The starting design is a 68-residue helical minibinder, and its target is a ParB/Sulfiredoxin domain-containing protein from Caldilineaceae.

Target sequence: MLQQNMNVPLETRHSLVHLYWRETWQGQWRRFFDWLLRRSPRLETLHSEESASLVRTYAGLKDVPIDAIRGSEERAPAFDRTFHPIGERPRQRWISIAEARLHGTPMPPVQLTEKDGRYYVRDGHHRISVAHALGEAFIEAEVVRIQTSNLR

Starting binder: SEEEDYKRVAKILEKLNPEEQEEVLEELVKIFGMTEEEREKLREHMKENGMDLKKIRDFMYELLKPKQ

Folding the sequences together gives this model.
């Protein structure tokens, strides 16, 4: 019988009841974490509505604080505002980049657009996310600055 | 990992505006099956102590743990 006599002391059964409660508690927190992380603030989308009036200037290769990167040129990147991955789509590439980093492989700089003092990711979301997860505060970036044309 | 998620959740909670804080409270009430009295106690805790994940979890543990 699969439900046959369990040869356990009464004290062990009480321990199993407490274990059940603790597993429930942990599962409830897991559900809350999943709910909150799914709703976490997203990266701001860079809108390029006035392309004819925009001036693009190469600002150079820089070490940019990851906390200063607030947006993305993608409408719905697979990362939240703190560069944690969203869902399963980024997983394989994320892991590949993380493995390369741990083996000492140099990573190319990410590409950022700067507008009004804010940085937006054009390319390199996974590299930024991996760098953040590894505890790095800065990411090497090629920066292009966008300004509205000002004919003064 | 669970440790990474913990850190992410903690950072998110710190930055919530009051409307978002209320949404968090309502979801915690829903997930944990909290009574109205427990909801109000948690709301007061959050107002007095801020949106600190460790403090919230510790408070909820004491509030909700099985009675001896």

The binder lays helices 1, 2 and 4 against a helical stretch of the target rich in aromatic side chains. Helix 1 covers the target's F33, L36 and L37, helix 2 meets its Q28, W29, F32 and W35, and helix 4 runs past its W21, W25 and W29.

Every structure and binding effect here is computed, not measured. Each round mutates the best design so far, which we call the template.

## Round 1: V9F

The binder's V9, in helix 1, rests against the target's F33, L36 and L37. Is the V9F variant predicted to bind less well than the template?

No, it is predicted to bind better, and becomes the template. F9 touches the same residues, and its larger ring probably fills this hydrophobic patch more fully. The gain comes even though the binder's D5 loses its salt bridge to the target's R30 and its contact with L37, and the binder's I12 leaves the target's L36.

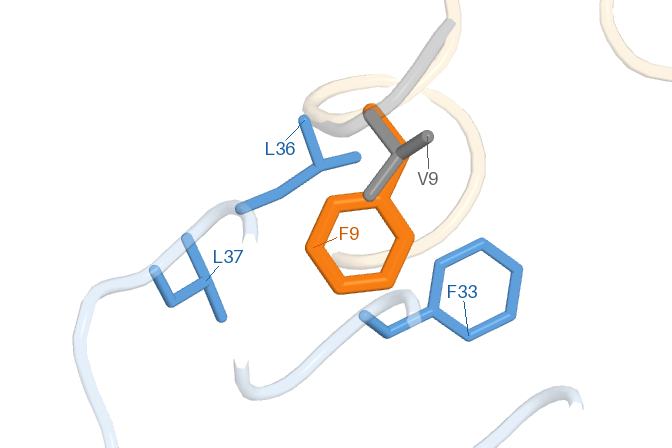
V9F beside the target's F33, L36 and L37, with the old side chain in gray, the new one in orange and target residues in blue. Dashes in these pictures mark polar contacts in a single prediction; the discussion ignores those that don't recur across predictions.

## Round 2: E27L, L28M and M60V

In helix 2, E27 touches the target's W35, and L28 its W29 and F32. In helix 4, M60 meets the target's W25 and W29. Would E27L, L28M and M60V together disrupt binding?

Yes, predicted binding weakens. L27 adds the target's F32 and M28 keeps leucine's partners, but the shorter V60 no longer reaches W29. The binder's I31 also loses a backbone hydrogen bond to the target's Q28. These losses may outweigh the gains, though no single mutation can be blamed.

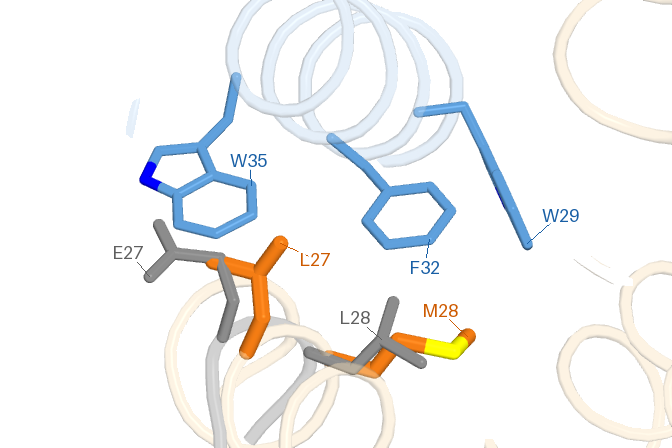
E27L and L28M with the target's W29, F32 and W35.

## Round 3: R57M

R57, in helix 4, lies against the target's W29. Does the binder bind better with R57M?

No, it is predicted to bind worse. Methionine still touches W29, and helix 1 even gains contacts, so the contacts alone don't explain the drop. Arginine's flat, charged tip may suit a tryptophan ring in a way methionine cannot.

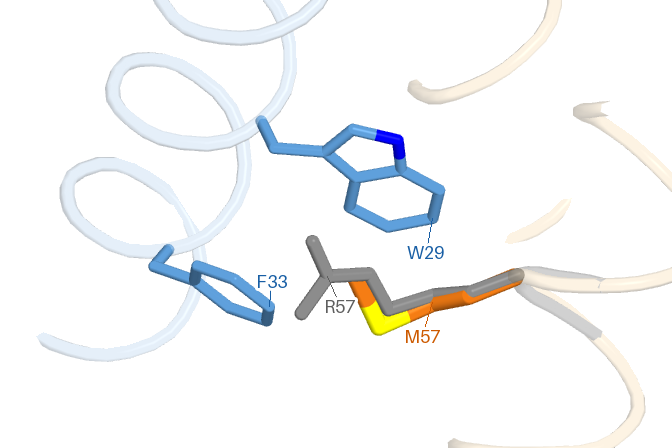
R57M near the target's W29 and F33, with the old binder laid onto the new pose.

## Round 4: R57I

R57I puts a branched hydrophobic side chain at the same spot beside the target's W29. Would this variant bind less well than the template?

Yes, less well in the model. I57 also keeps the contact, which suggests that simply touching W29 is not enough. Both replacements remove the positive charge, so a lost cation–π attraction is one possible reason.

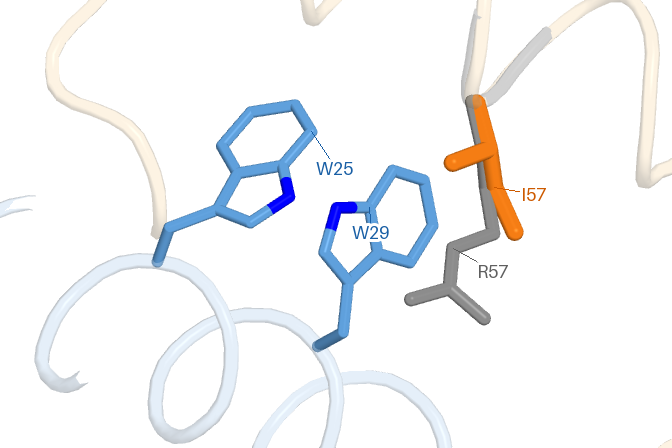
R57I near the target's W25 and W29, with the old binder laid onto the new pose.

## Round 5: E27D, L28H and Y61H

The binder's E27 meets the target's W35, L28 meets its W29 and F32, and Y61 meets its W21 and W25. Would swapping in E27D, L28H and Y61H improve our hit?

No, the prediction is a major setback. The model cannot place this variant with confidence, so there are no contacts to read. Shorter or more polar side chains plausibly make poor partners for these aromatic rings.

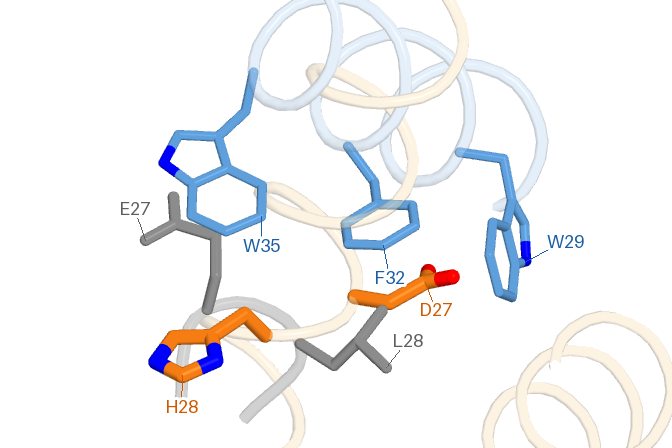
L28H and E27D laid onto the template's pose, with the target's W29, F32 and W35.

## Round 6: E23A

In the template, helix 2's E23 only grazes the target's W35. Does the E23A variant bind less well?

No, it is expected to bind about as well. Alanine grazes W35 too, so the glutamate seems to contribute little here. The template keeps E23.

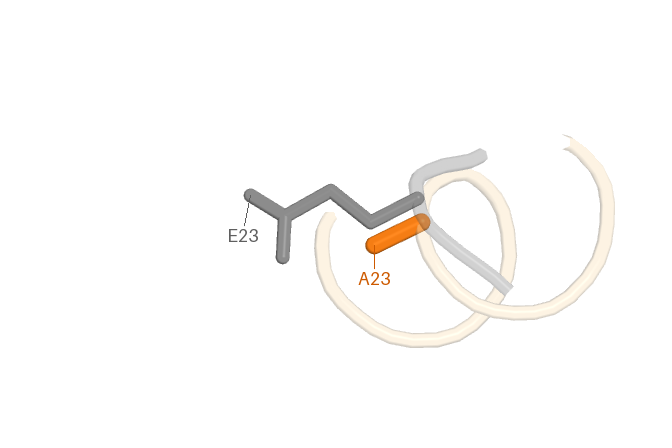
E23A, with no target residue close enough to draw.

## Round 7: F9M, L13D and L28N

The binder's F9 covers the target's F33, L36 and L37, L13 brushes its F32, and L28 sits against its W29 and F32. Would F9M, L13D and L28N disrupt binding?

Yes, predicted binding suffers badly, and no reliable pose emerges. Putting a charge and an amide where leucines faced a greasy surface is probably costly, although the loss of the F9 ring may matter too.

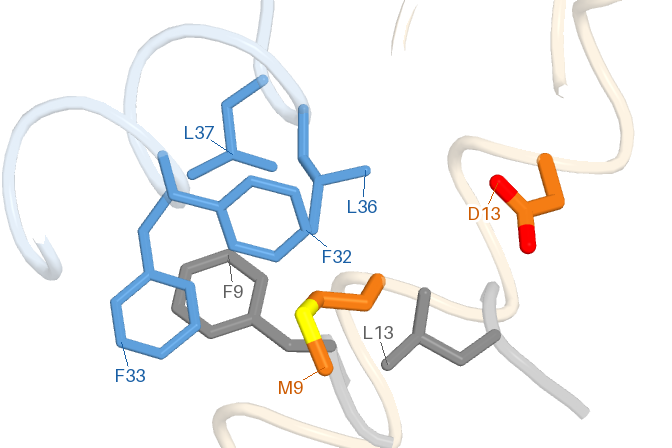
F9M and L13D laid onto the template's pose, with the target's F32, F33, L36 and L37.

## Round 8: R8A, E27F and P66A

The binder's R8 sits near the like-charged R39 of the target, E27 touches the target's W35, and P66, in the tail, touches its W21. Is binding better with R8A, E27F and P66A?

No, it is predicted to be far worse. F27 reaches the target's F32 as well as W35, but neither alanine holds a steady contact, and the binder's I31 loses its side-chain contact with the target's Q28. The binder's Q68 moves in on W21. Losing the proline or crowding helix 2 could each outweigh any relief from charge repulsion.

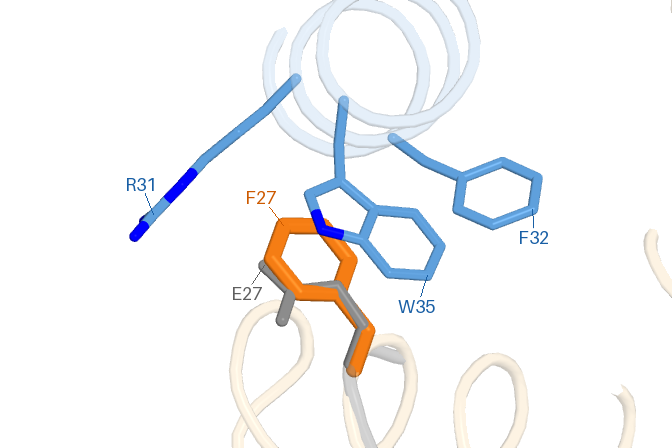
E27F with the target's R31, F32 and W35.

## Round 9: E14K, V24A and M46L

V24, in helix 2, touches the target's F32 and W35, while the binder's E14 and M46 make no lasting contact. Would the variant with E14K, V24A and M46L bind less well than the template?

No, it is predicted to bind better, and all three mutations carry forward. A24 keeps both partners, while K14 and L46 stay off the interface. The binder's L13 now settles against the target's F32 and L36, and E23 against its W35. A smaller residue at 24 may let the helices sit closer, but its effect is not isolated.

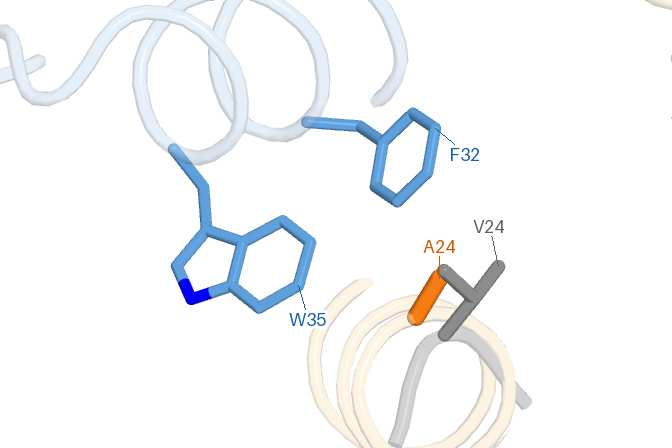
V24A with the target's F32 and W35.

## Round 10: E23L, E27N and I31R

The binder's E23 now touches the target's W35, and E27 its F32 and W35. I31 contacts the target's Q28, R31 and F32, with a backbone hydrogen bond to Q28. Would E23L, E27N and I31R improve our hit?

No, they bring a large predicted setback. N27 keeps its partners and the hydrogen bond survives, but L23 hardly reaches W35, and the binder's A24 loses both its contacts. The new arginine sits close to the target's R31, so repulsion may be part of the problem.

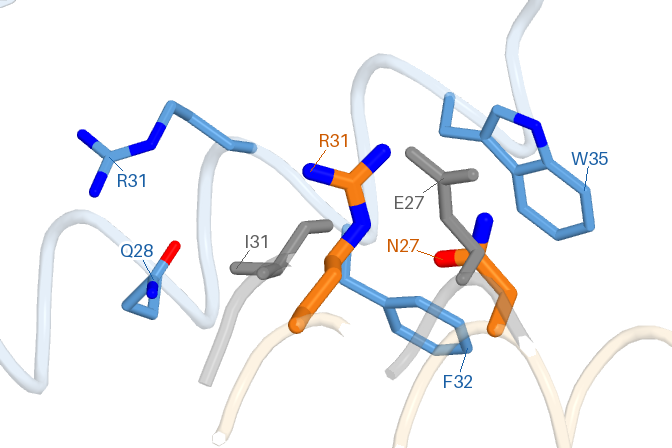
I31R and E27N with the target's Q28, R31, F32 and W35.

## Round 11: R57M

R57 still lies against the target's W29 in the updated template. Does the R57M variant bind less well in this setting?

Yes, predicted binding is weaker again. M57 keeps the W29 contact and nothing else shifts, which fits the idea that arginine offers more than hydrophobic contact.

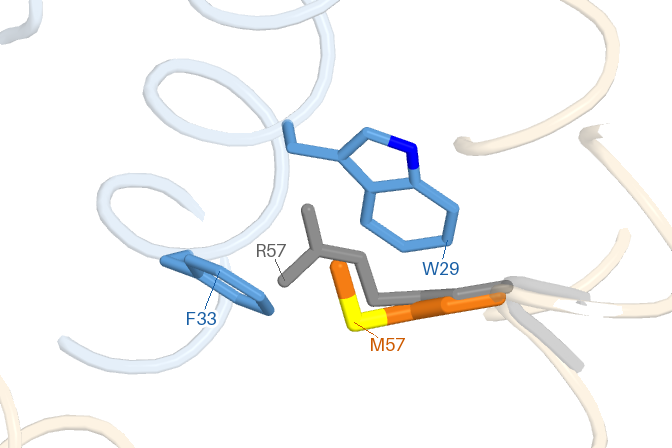
R57M with the target's W29 and F33.

## Round 12: E23L, E27Y and L28D

Along helix 2, E23 meets the target's W35, E27 its F32 and W35, and L28 its W29 and F32. Would E23L, E27Y and L28D disrupt binding?

Yes, severely, according to the model, which finds no dependable placement. An aspartate buried between aromatic rings is the likely liability. Every variant with a polar residue at 28 has fared this way, though always alongside other mutations.

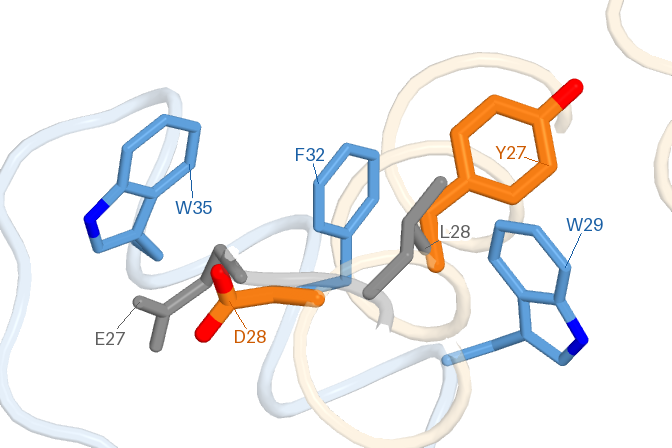
L28D and E27Y laid onto the template's pose, with the target's W29, F32 and W35.

## Round 13: A24G, F32V and Y61R

A24 touches the target's F32 and W35. The binder's own F32 nestles among the target's W25, Q28 and W29, and Y61 meets its W21 and W25. Do A24G, F32V and Y61R make a better binder?

No, predicted binding is far worse, and the pose is too uncertain to interpret. Removing both rings probably strips cover from the target's tryptophans, and glycine may also loosen helix 2.

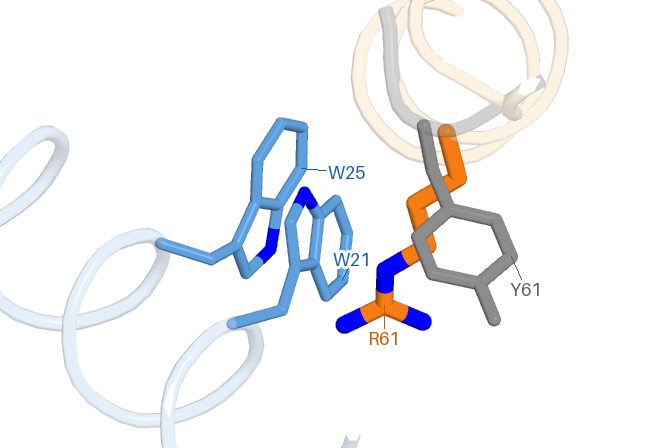
Y61R laid onto the template's pose, with the target's W21 and W25.

## Round 14: I31Q, R57M and Q68H

The binder's I31 contacts the target's Q28, R31 and F32, R57 rests on its W29, and Q68 skims its H18. Would the variant with I31Q, R57M and Q68H bind less well?

No, it is expected to bind about as well, so the template stays. Q31 gives up the target's F32 but keeps the backbone bond to Q28 and adds a hydrogen bond to the target's R31. M57 touches both W29 and F33, while H68 has no stable partner. The new contacts may offset the cost R57M carries on its own.

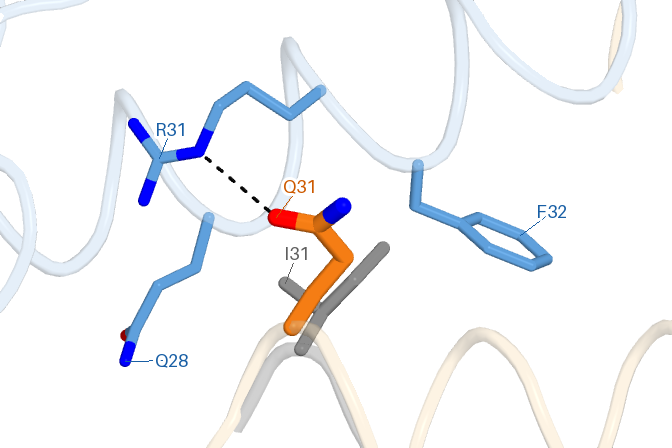
I31Q with the target's Q28, R31 and F32.

## Round 15: M34L

M34 sits in the loop after helix 2, without a lasting target contact. Would M34L improve our hit?

No, the model calls it a lateral change, and it is not kept. L34 also stays off the interface. The binder's M60 gains the target's W25 while K65 loses its W21, with little apparent net effect.

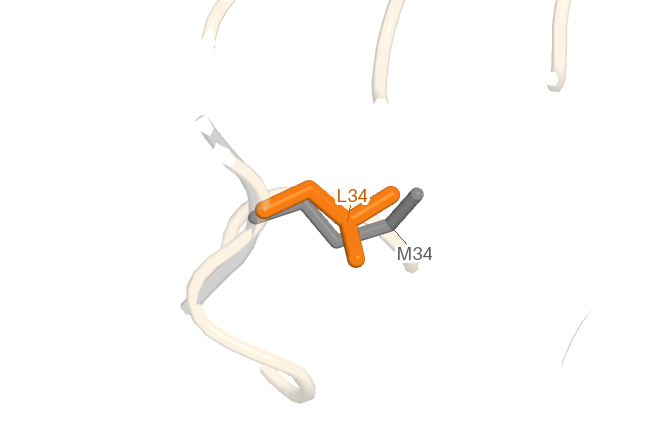
M34L, with no target residue near enough to show.

## Round 16: P18E

P18, at the start of helix 2, has no steady partner on the target. Does the P18E variant bind less well than the template?

No, predicted binding is about the same, and the template is unchanged. E18 finds no partner either, which probably explains the indifference.

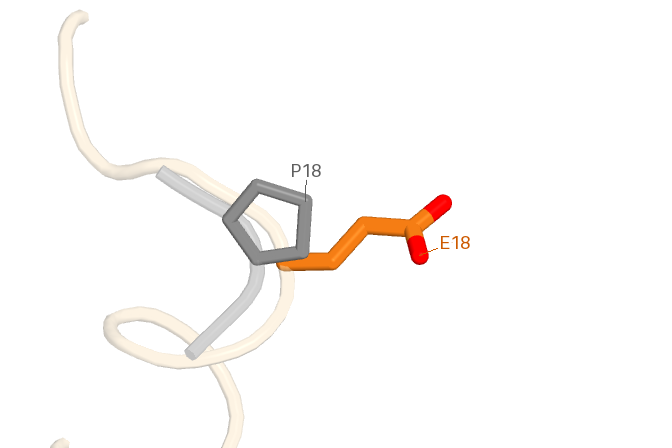
P18E, with no target residue within drawing range.

## What this target wants

The best design is the round 9 template, carrying V9F, E14K, V24A and M46L. Its modelled interface is confident, and it is predicted to bind far better than the start.

Final binder: SEEEDYKRFAKILKKLNPEEQEEALEELVKIFGMTEEEREKLREHLKENGMDLKKIRDFMYELLKPKQ

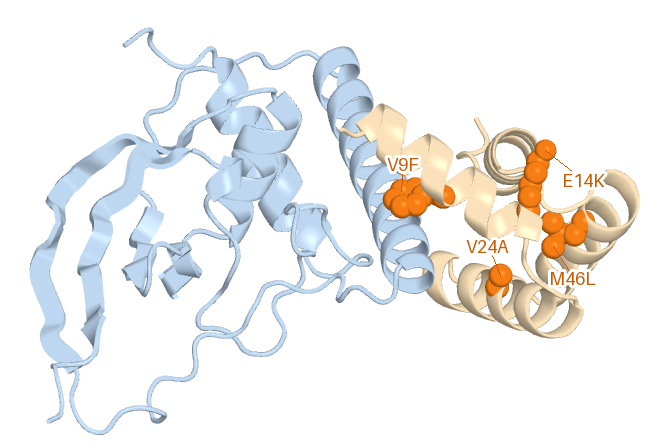
The final complex, with the target in pale blue, the binder in pale orange and side chains that differ from the start as orange spheres.

The predictions favor hydrophobic cover along the target's aromatic helical face. Phenylalanine beats valine at binder position 9, against the target's F33 and L37. Leucines at 13 and 28 and a small alanine at 24 surround the target's F32, while the binder's F32 and Y61 and its tail cover the target's W21, W25 and W29. Evidence for these positions other than 9 comes from contacts and combined mutations, so it is less direct.

More grease is not always favored. At 57, arginine does better than methionine or isoleucine as single swaps, and no variant replacing E27 has helped. Position 31 appears to accept isoleucine or glutamine, with its backbone bonded to the target's Q28, while positions 18 and 34 tolerate the changes tried. The predictions argue against polar residues at 13 and 28, giving up the rings at 32 and 61, and placing a positive charge beside the target's R31.